# Reading a nanobody against a PepSY domain-containing protein, change by change

The target is a PepSY domain-containing protein from Bacillaceae, and the binder is a nanobody. Residues are numbered sequentially along each chain shown.

Target sequence: MQIGTRIIYNPYTGYVLNNSLYQMEGALRDDLRPDKIEFIDLPYGYNENHFDTAIEYHVDVETKTIVVDAYIDPETGEIVYNNTAKP

Starting nanobody sequence: QVQLQESGGGLVQAGGSLRLSCAASGYIFSKFVMGWYRQAPGKEREFVAAIDPGGGTDYADSVKGRFTISRDNAKNTVYLQMNSLKPEDTAVYYCAARSPLSSRYKYWGQGTQVTVSS

Predicted complex (target, then binder):
Amino acid sequence: MQIGTRIIYNPYTGYVLNNSLYQMEGALRDDLRPDKIEFIDLPYGYNENHFDTAIEYHVDVETKTIVVDAYIDPETGEIVYNNTAKP
Amino acid sequence: QVQLQESGGGLVQAGGSLRLSCAASGYIFSKFVMGWYRQAPGKEREFVAAIDPGGGTDYADSVKGRFTISRDNAKNTVYLQMNSLKPEDTAVYYCAARSPLSSRYKYWGQGTQVTVSS
């Protein structure tokens, strides 16, 4: 059976919660446990806009779409950021 | 460069144990789902286990209760503890990594041989 990815996110901020659902140490930030959650289901095999090498991403809360903020360049192996102001 | 480096394979008697290791690049380790696949001669590669960046795990039915995937954040290393080994577990074991956004494992190690004798 092939099961796609469910992306769970804060519907107020677009912050992706998938890696924040487990036990952790540190201060609990407000955006990590909102009073509502939403999700986007990606089908198995879905691969758009560098999804297979994505390392940073969020949800655009107005369009309800996943935005890749950084990915690994498949040719160079270096991280590419979508914000050129980053160091 | 992206690096995945397996170790820990070898020959073991049935009923025995081995622990495989996969050292990964730090950003791969912290952001990607890490997994183990295996391939026996003449067979297709099959899923064994996976661990996501938050520590969630998944296992093939054939290894549940016998194999445990875990991670060591200080060493950027994922482990596969294999207990109660059977001759049917004989295969080349591959470490692999994928973005959580994709079902396709983009990065693969070279593999380590595990041989279980009866």
């Amino acid at each position: 059976m092939q099961i796609g990815t469910r992306i769970i996110y804060n519907p107020y901020t677009g912050y992706v919660l998938n890696n924040s659902l487990y036990q952790m140490e540190g201060a609990l930030r407000d955006d990590l446990r909102p009073d509502k959650i939403e999700f986007i289901d990606l089908p198995y095999g879905y691969n758009e806009n560098h999804f297979d090498t994505a390392i940073e991403y969020h949800v655009d809360v107005e369009t309800k779409t996943i935005v890749v903020d950084a990915y690994i360049d498949p040719e160079t192996g270096e991280i590419v950021y979508n914000n050129t102001a980053k160091p | 460069q992206v690096q995945l480096q397996e170790s820990g394979g070898g020959l073991v008697q049935a009923g025995g144990s081995l622990r495989l290791s996969c050292a990964a690049s730090g950003y791969i380790f912290s952001k990607f789902v890490m997994g183990w696949y295996r391939q026996a001669p003449g067979k297709e590669r099959e899923f064994v286990a996976a661990i996501d960046p938050g520590g969630g795990t998944d296992y093939a039915d054939s290894v549940k209760g016998r194999f445990t995937i875990s991670r060591d954040n200080a060493k950027n290393t994922v482990y596969l503890q294999m207990n109660s080994l059977k001759p049917e577990d004989t295969a080349v074991y591959y470490c692999a990594a994928r973005s959580p956004l994709s079902s396709r494992y983009k990065y693969w190690g070279q593999g380590t041989q595990v041989t279980v004798s009866s």

All structures and binding outcomes below are computed predictions; none of them has been measured in an experiment.

## Step 1: Ser99Asn and Ser102Gly

Compare the Ser99Asn and Ser102Gly variant with the starting design, both changes being in the binder's CDR3: which is predicted to bind the target more tightly?

Result: The variant is, by the model's estimate, and it becomes the current lead. Ser99's side chain hydrogen-bonds to the backbone of target Ala54; Asn99's bonds to the backbone of target Phe51 instead. Ser102 packs against target Asp52, while Gly102 only grazes Thr5 and Phe51. Nearby, Leu101 gains packing on Thr5 and Tyr107 on Thr53, though binder Asp52 loses its hydrogen bond to target Tyr22. Asparagine's longer polar side chain may suit this stretch of backbone, but the two changes arrive together and the credit can't be divided.

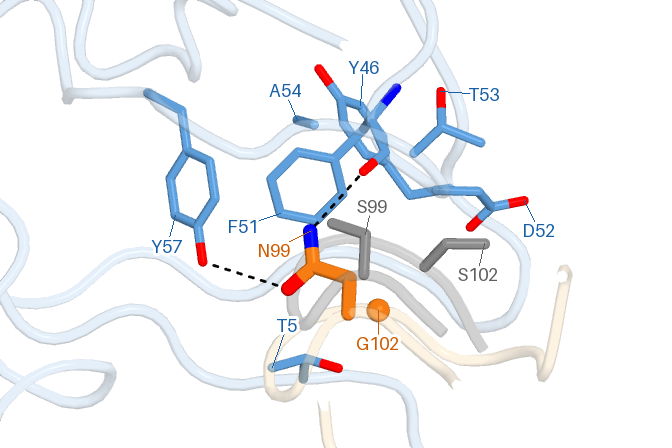
Ser99Asn and Ser102Gly beside target residues Phe51, Asp52 and Ala54, with the old side chains in gray, the new ones in orange and the target's residues in blue. In every panel, a dashed line is a polar contact in that particular model; only those that persist from model to model count as bonds in the text.

## Step 2: Lys31Trp and Pro53Ile

Is there any binding benefit from Lys31Trp in CDR1 together with Pro53Ile in CDR2?

Result: None is predicted. The pair is a serious liability, and the current lead stays. Lys31 packs on target Ile55 and forms a salt bridge with Glu56, whereas Pro53 has no steady contact to lose. The model can't place either replacement with confidence. Tryptophan carries no charge, so losing the partner for Glu56 is a plausible part of the cost, although Pro53Ile may contribute too.

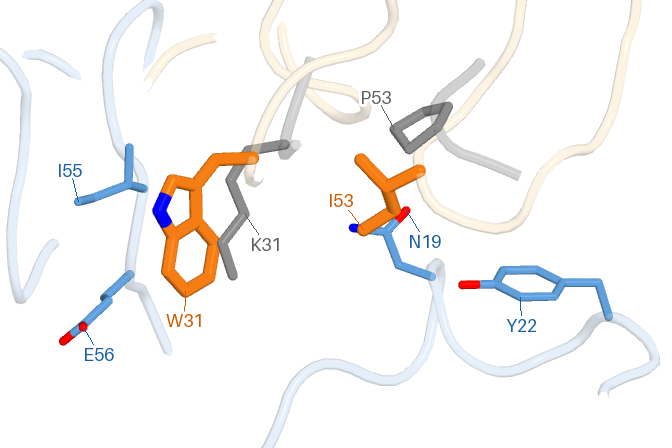
Lys31Trp and Pro53Ile, shown with target residues Asn19, Tyr22, Ile55 and Glu56.

## Step 3: Ser103Pro and Arg104Tyr

Suppose Ser103Pro and Arg104Tyr are introduced side by side in CDR3. What happens to binding?

Result: Predicted binding drops sharply, so the current lead is kept. Ser103 packs on target Tyr44, and its side chain hydrogen-bonds to the backbone of Gly45. Arg104 makes only light contact with Tyr44, Gly45 and Asp52. No reliable position emerges for the new residues. Proline has no hydroxyl to replace serine's hydrogen bond, which probably hurts, but the share due to Arg104Tyr is unknown.

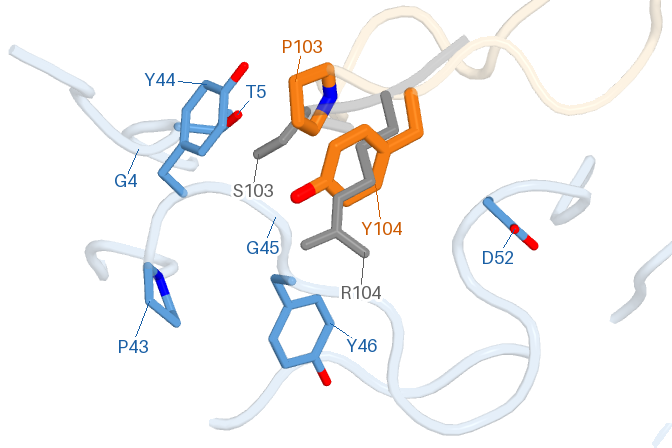
Ser103Pro and Arg104Tyr near target residues Tyr44, Gly45 and Asp52.

## Step 4: Asn99Gly and Gly102Pro

Rate Asn99Gly with Gly102Pro, both in CDR3: helps, hurts or neutral?

Result: Hurts, and by a large margin in the prediction. The current lead is unchanged. Asn99's side chain holds a hydrogen bond to the backbone of target Phe51, while Gly102 lies lightly against Thr5 and Phe51. The variant's contacts can't be read with confidence. Glycine has no side chain with which to make the asparagine's bond, a likely reason for some of the loss, but Gly102Pro is not tested separately.

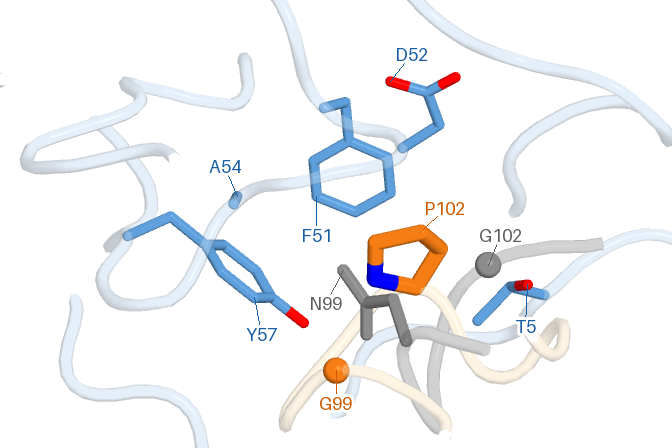
Asn99Gly and Gly102Pro, with target residues Thr5, Phe51 and Asp52 among those drawn.

## Step 5: Lys31Trp and Arg104Gln

Is the variant with Lys31Trp in CDR1 and Arg104Gln in CDR3 going to bind the target worse?

Result: Yes, far worse by prediction, and the current lead holds. Lys31 again starts out packed on target Ile55 and paired with the acidic Glu56. Arg104 sits lightly against Tyr44, Gly45 and Asp52. Neither new side chain gets a trustworthy placement. Both changes remove positive charge next to acidic target residues, which may explain the loss; which matters more is not settled.

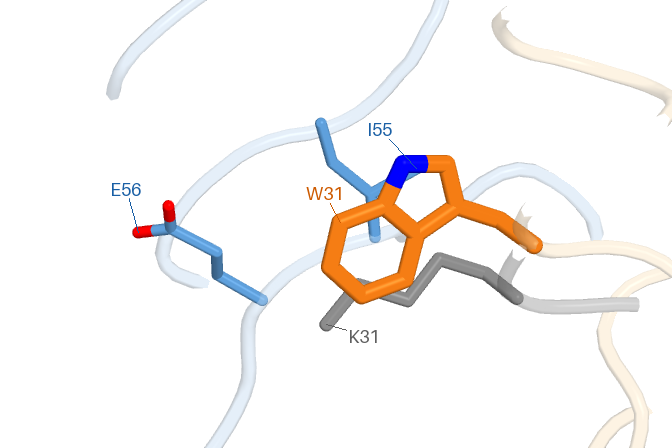
Lys31Trp, with target residues Ile55 and Glu56.

## Step 6: Lys106Ala

Compare the Lys106Ala variant, a single change in CDR3, with the current lead: which is predicted to bind more tightly?

Result: The Lys106Ala variant, which becomes the new current lead. Lys106 packs on target Asp52 and Thr53; Ala106 keeps only the packing on Asp52. The contacts therefore don't explain the gain, since the smaller residue touches less of the target. All that can be said is that the model sees no need for a long, charged side chain here.

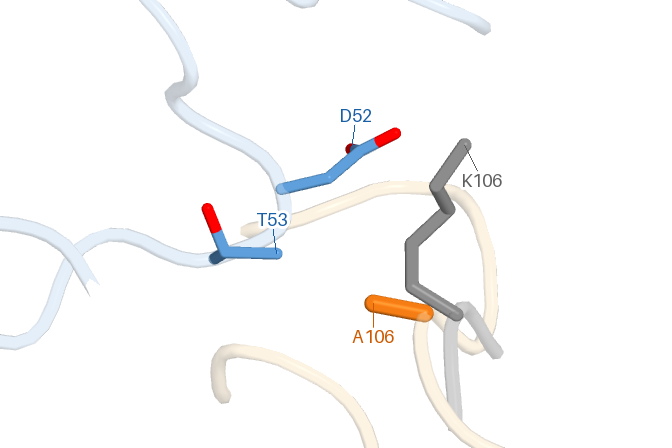
Lys106Ala beside target residues Asp52 and Thr53.

## Step 7: Asn99Lys and Gly102Tyr

Is there any binding benefit from putting Asn99Lys and Gly102Tyr into CDR3?

Result: No. The model predicts a heavy loss, and the current lead remains. Asn99 now does several jobs: its side chain hydrogen-bonds to the backbone of target Phe51 and to Tyr57, and it packs on both residues. Gly102 still only brushes Thr5 and Phe51. The replacements have no dependable pose. Both are much larger than what they replace, so crowding is a reasonable suspicion, with no way to tell which is more to blame.

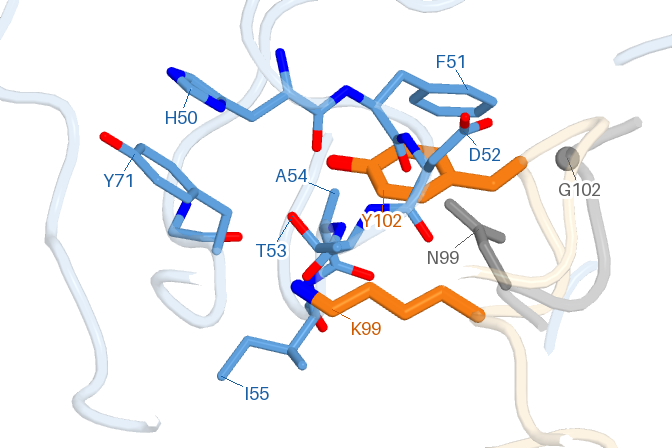
Asn99Lys and Gly102Tyr laid onto the earlier design's pose, with target residues Phe51, Asp52 and Thr53 among those drawn.

## Step 8: Tyr27Arg

Suppose Tyr27Arg is introduced in CDR1. What happens to binding?

Result: Binding is predicted to decrease, and the change is not kept. Tyr27 packs on target Ile79, and so does Arg27. Elsewhere Val2 gains packing on Gly77 and Phe32 on Ile72, while Asn99 loses its packing on Phe51. The contact changes are mixed and don't clearly account for the result. A charged arginine may simply be a poorer match for a greasy isoleucine than an aromatic tyrosine.

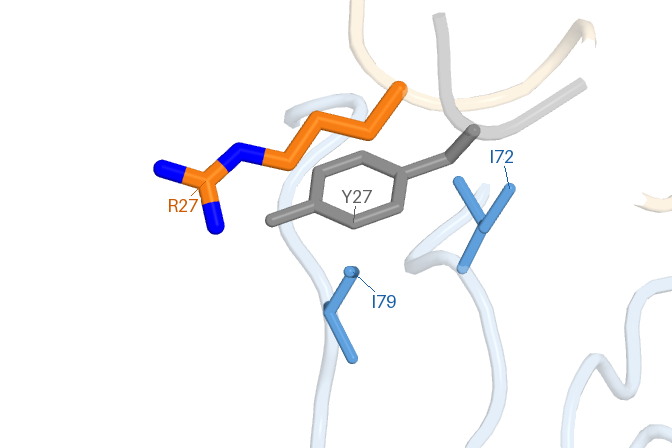
Tyr27Arg with target residues Ile72 and Ile79.

## Step 9: Pro53Trp and Leu101Lys

Rate Pro53Trp in CDR2 with Leu101Lys in CDR3: helps, hurts or neutral?

Result: Hurts, with a large predicted loss. The current lead stays. Pro53 packs on target Tyr22. Leu101 is far busier: its backbone hydrogen-bonds to Thr5, and it packs on Thr5, Ile7, Asn18, Asn19, Phe51 and Tyr57. The variant's own contacts remain unclear. Lysine brings charge to a partly greasy site that holds a compact nonpolar leucine, a likely problem, though Pro53Trp could add to it.

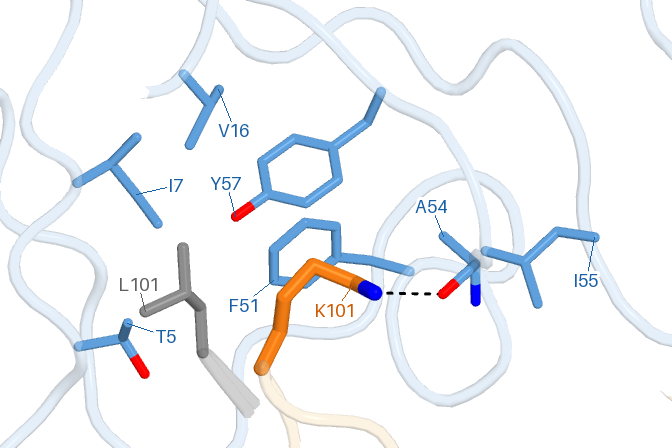
Leu101Lys amid target residues Thr5, Ile7, Phe51 and Tyr57.

## Step 10: Phe32Trp

Is the Phe32Trp variant, changed only in CDR1, going to bind the target worse?

Result: Yes, worse by prediction, so phenylalanine stays in the current lead. Phe32 packs on target Thr53 and Ile55, but Trp32 keeps only Thr53. Val2 and Tyr27 gain packing on Ile72, and Ser103 on Gly45. Against that, Tyr27 loses Ile79, Lys31 loses Ile55 and Pro53 loses Tyr22. Tryptophan is aromatic too, so its greater bulk is the likelier difficulty.

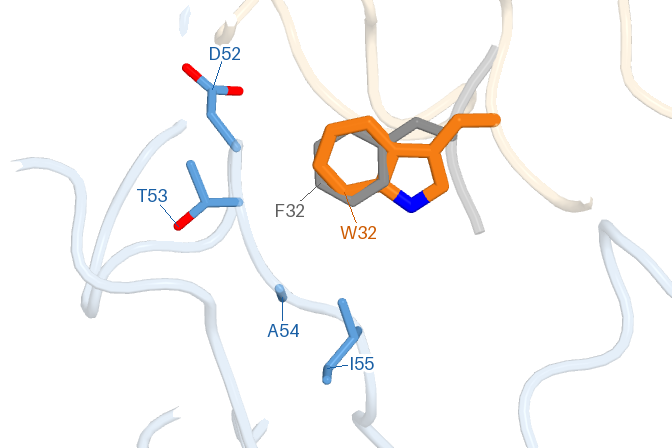
Phe32Trp with target residues Asp52, Thr53, Ala54 and Ile55.

## Step 11: Asn99Ser and Gly102Ser

Compare the Asn99Ser and Gly102Ser variant, which restores the starting residues at both CDR3 positions, with the current lead: which is predicted to bind more tightly?

Result: The current lead, by a wide margin. Asn99 brings hydrogen bonds to the Phe51 backbone and to Tyr57, plus packing on both, while Gly102 makes only slight contact with Thr5 and Phe51. The model offers no firm pose for the two serines. Serine's shorter side chain may not cover all that asparagine does. The result agrees with Step 1, but again only for the pair.

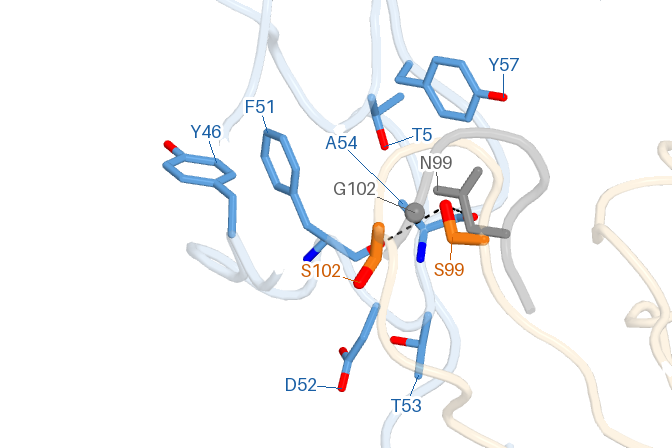
Asn99Ser and Gly102Ser, with target residues Phe51, Ala54 and Tyr57 among those drawn.

## Step 12: Gly54Ser and Leu101Tyr

Is there any binding benefit from Gly54Ser in CDR2 with Leu101Tyr in CDR3?

Result: None; a large loss is predicted, and the current lead carries on. Gly54 hardly contacts target Tyr22. Leu101 has much more at stake, with its backbone hydrogen bond to Thr5 and its packing across Ile7, Asn18, Asn19, Phe51 and Tyr57. The new residues can't be located reliably. Tyrosine is bulkier and more polar than leucine, so it probably fits less well, although Gly54Ser is not ruled out as a cause.

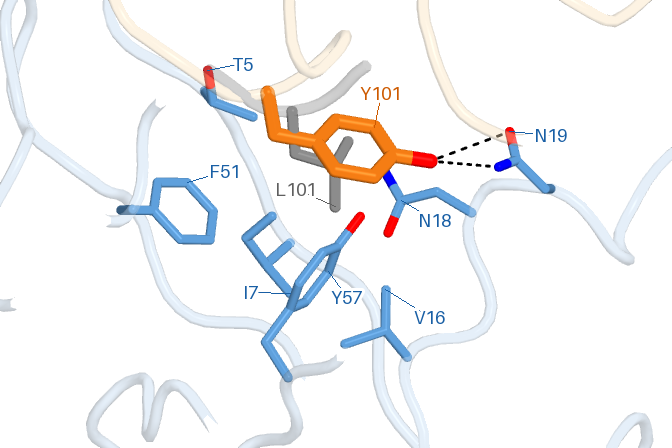
Leu101Tyr among target residues Ile7, Asn18, Phe51 and Tyr57.

## Step 13: Phe32Pro

Suppose Phe32Pro is introduced alone in CDR1. What happens to binding?

Result: Predicted binding falls steeply, and the current lead keeps Phe32. That side chain packs on target Thr53 and Ile55; proline's arrangement there is uncertain. With nothing else altered, the loss belongs to this change. Proline is smaller and has no aromatic ring, so it likely can't fill phenylalanine's place.

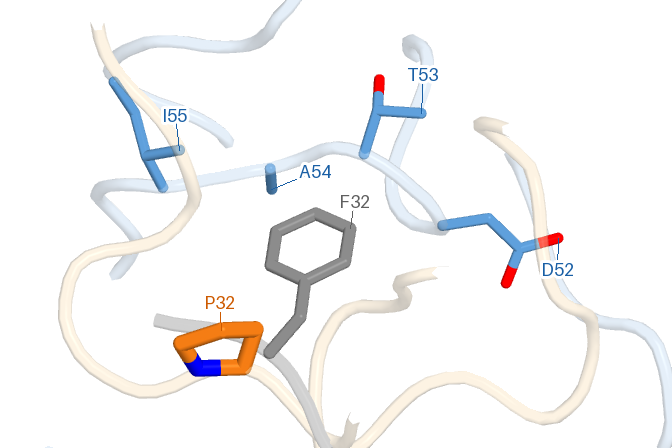
Phe32Pro with target residues Thr53, Ala54 and Ile55 among those drawn.

## Step 14: Phe32Leu and Ala106Lys

Rate Phe32Leu in CDR1 with Ala106Lys in CDR3, the latter restoring the starting residue: helps, hurts or neutral?

Result: Hurts, again with a large predicted loss, and neither change is adopted. Phe32 packs on target Thr53 and Ile55, and Ala106 on Asp52. What the replacements touch is not resolved. Leucine is nonpolar but lacks an aromatic ring, which may matter at position 32. The return of lysine could also contribute.

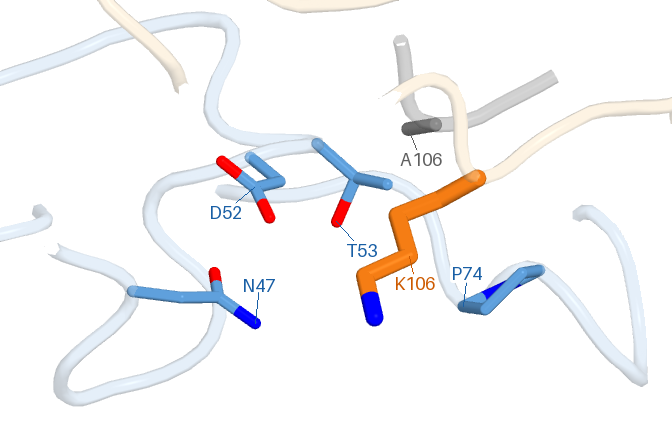
Ala106Lys with target residues Asn47, Asp52, Thr53 and Pro74.

## Step 15: Phe29Ser and Tyr107Leu

Is the variant with Phe29Ser in CDR1 and Tyr107Leu in CDR3 going to bind the target worse?

Result: No, better by prediction, and it becomes the current lead. Position 29 has no steady target contact before or after. Tyr107 packs on target Thr53; Leu107 packs on Thr53, Ile72 and Pro74. Val2 also gains packing on Ile72 and a backbone-to-backbone hydrogen bond with Gly77, and Asn99 gains one with Asp52. In exchange, Lys31 loses Ile55, Pro53 loses Tyr22 and Asn99 loses its packing on Phe51. Nonpolar leucine plausibly suits Ile72 and Pro74, but Phe29Ser may share the credit.

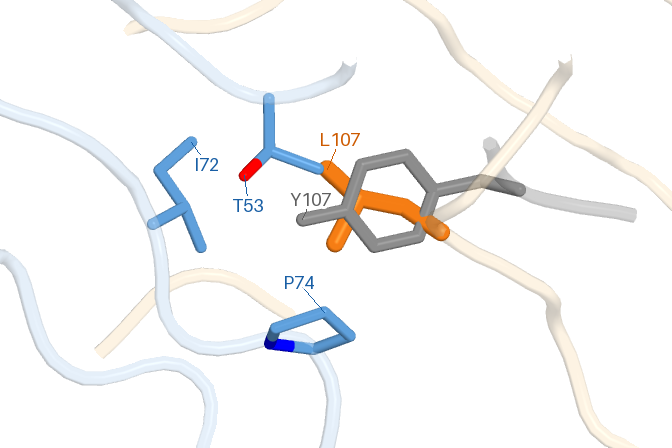
Tyr107Leu with target residues Thr53, Ile72 and Pro74.

## Step 16: Phe32Tyr and Gly54Asn

Compare the variant with Phe32Tyr in CDR1 and Gly54Asn in CDR2 with the current lead: which is predicted to bind more tightly?

Result: The current lead does. Phe32 now packs on target Thr53, Ala54, Ile55 and Ile72. Tyr32 keeps Thr53 and Ile55, and its side chain hydrogen-bonds to the backbone of Thr53 and Ala54. Asn54 hydrogen-bonds to and packs on Tyr22, where Gly54 has no steady contact. Gln1 gains contacts with Thr76 and Tyr27 with Ile55, but Arg104 loses its backbone hydrogen bond to Asp52. Tyrosine's extra polar group may suit this greasy spot poorly, yet the added contacts leave the outcome only partly explained.

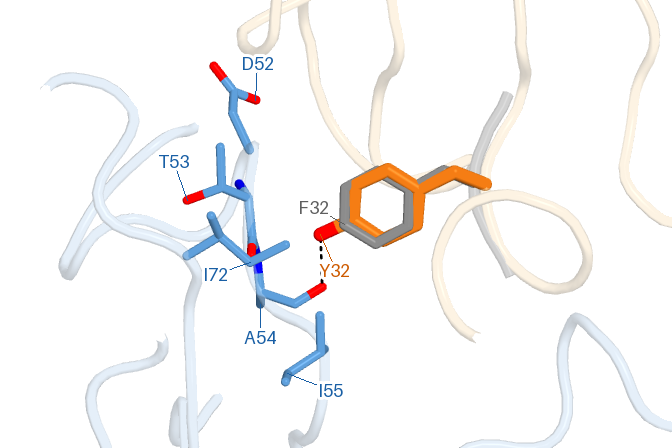
Phe32Tyr with target residues Thr53, Ala54, Ile55 and Ile72 among those drawn.

## Step 17: Met34Asn and Gly54Asn

Is there any binding benefit from Met34Asn in CDR1 with Gly54Asn in CDR2?

Result: No benefit and no harm are predicted, so the current lead stays as it is. Position 34 has no steady target contact either way. Asn54 again hydrogen-bonds to and packs on target Tyr22, and Tyr27 gains packing on Ile55 and a side-chain hydrogen bond to its backbone. These extra contacts bring no predicted advantage, and the contacts alone don't show why.

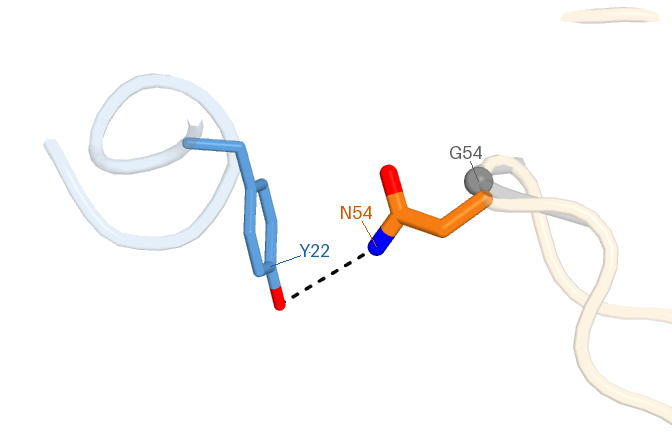
Gly54Asn with target residue Tyr22.

## The final design

The best design overall is the lead from Step 15. It carries Ser99Asn, Ser102Gly, Lys106Ala, Phe29Ser and Tyr107Leu, and is predicted to bind far better than the starting design, with moderate confidence in its interface.

Final nanobody sequence: QVQLQESGGGLVQAGGSLRLSCAASGYISSKFVMGWYRQAPGKEREFVAAIDPGGGTDYADSVKGRFTISRDNAKNTVYLQMNSLKPEDTAVYYCAARNPLGSRYALWGQGTQVTVSS

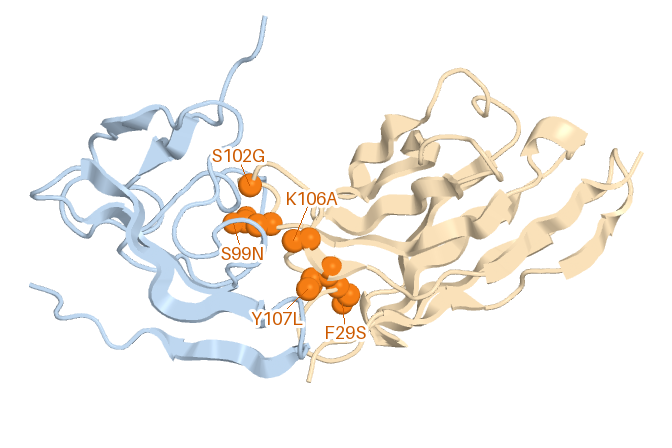
The whole final complex, with the target in pale blue, the binder in pale orange and the side chains that differ from the start as orange spheres.

## What this target wants from a binder

The predictions favor a compact, nonpolar contact surface with a few well-placed polar groups. Position 32 gives the clearest lesson: phenylalanine packs around target Thr53 and Ile55, and tryptophan and proline are each predicted to be worse on their own. Leucine and tyrosine also lose, but alongside other changes.

In CDR3, leucine at 101 is favored among Thr5, Ile7, Phe51 and Tyr57; lysine and tyrosine both fail there, each in a pair. Asparagine at 99 with glycine at 102 beats every pair tried, so they are best kept together. Ser103 appears worth keeping for its polar contacts with the target's 45–46 stretch and Asp52. Small alanine is favored over lysine at 106, and leucine at 107 looks promising beside Ile72 and Pro74.

In CDR1, tyrosine is preferred to arginine at 27. Replacing Lys31 with tryptophan is best avoided, though it was only tried with other changes. Finally, an added contact is no guarantee: asparagine at 54 reaches Tyr22 without any predicted gain.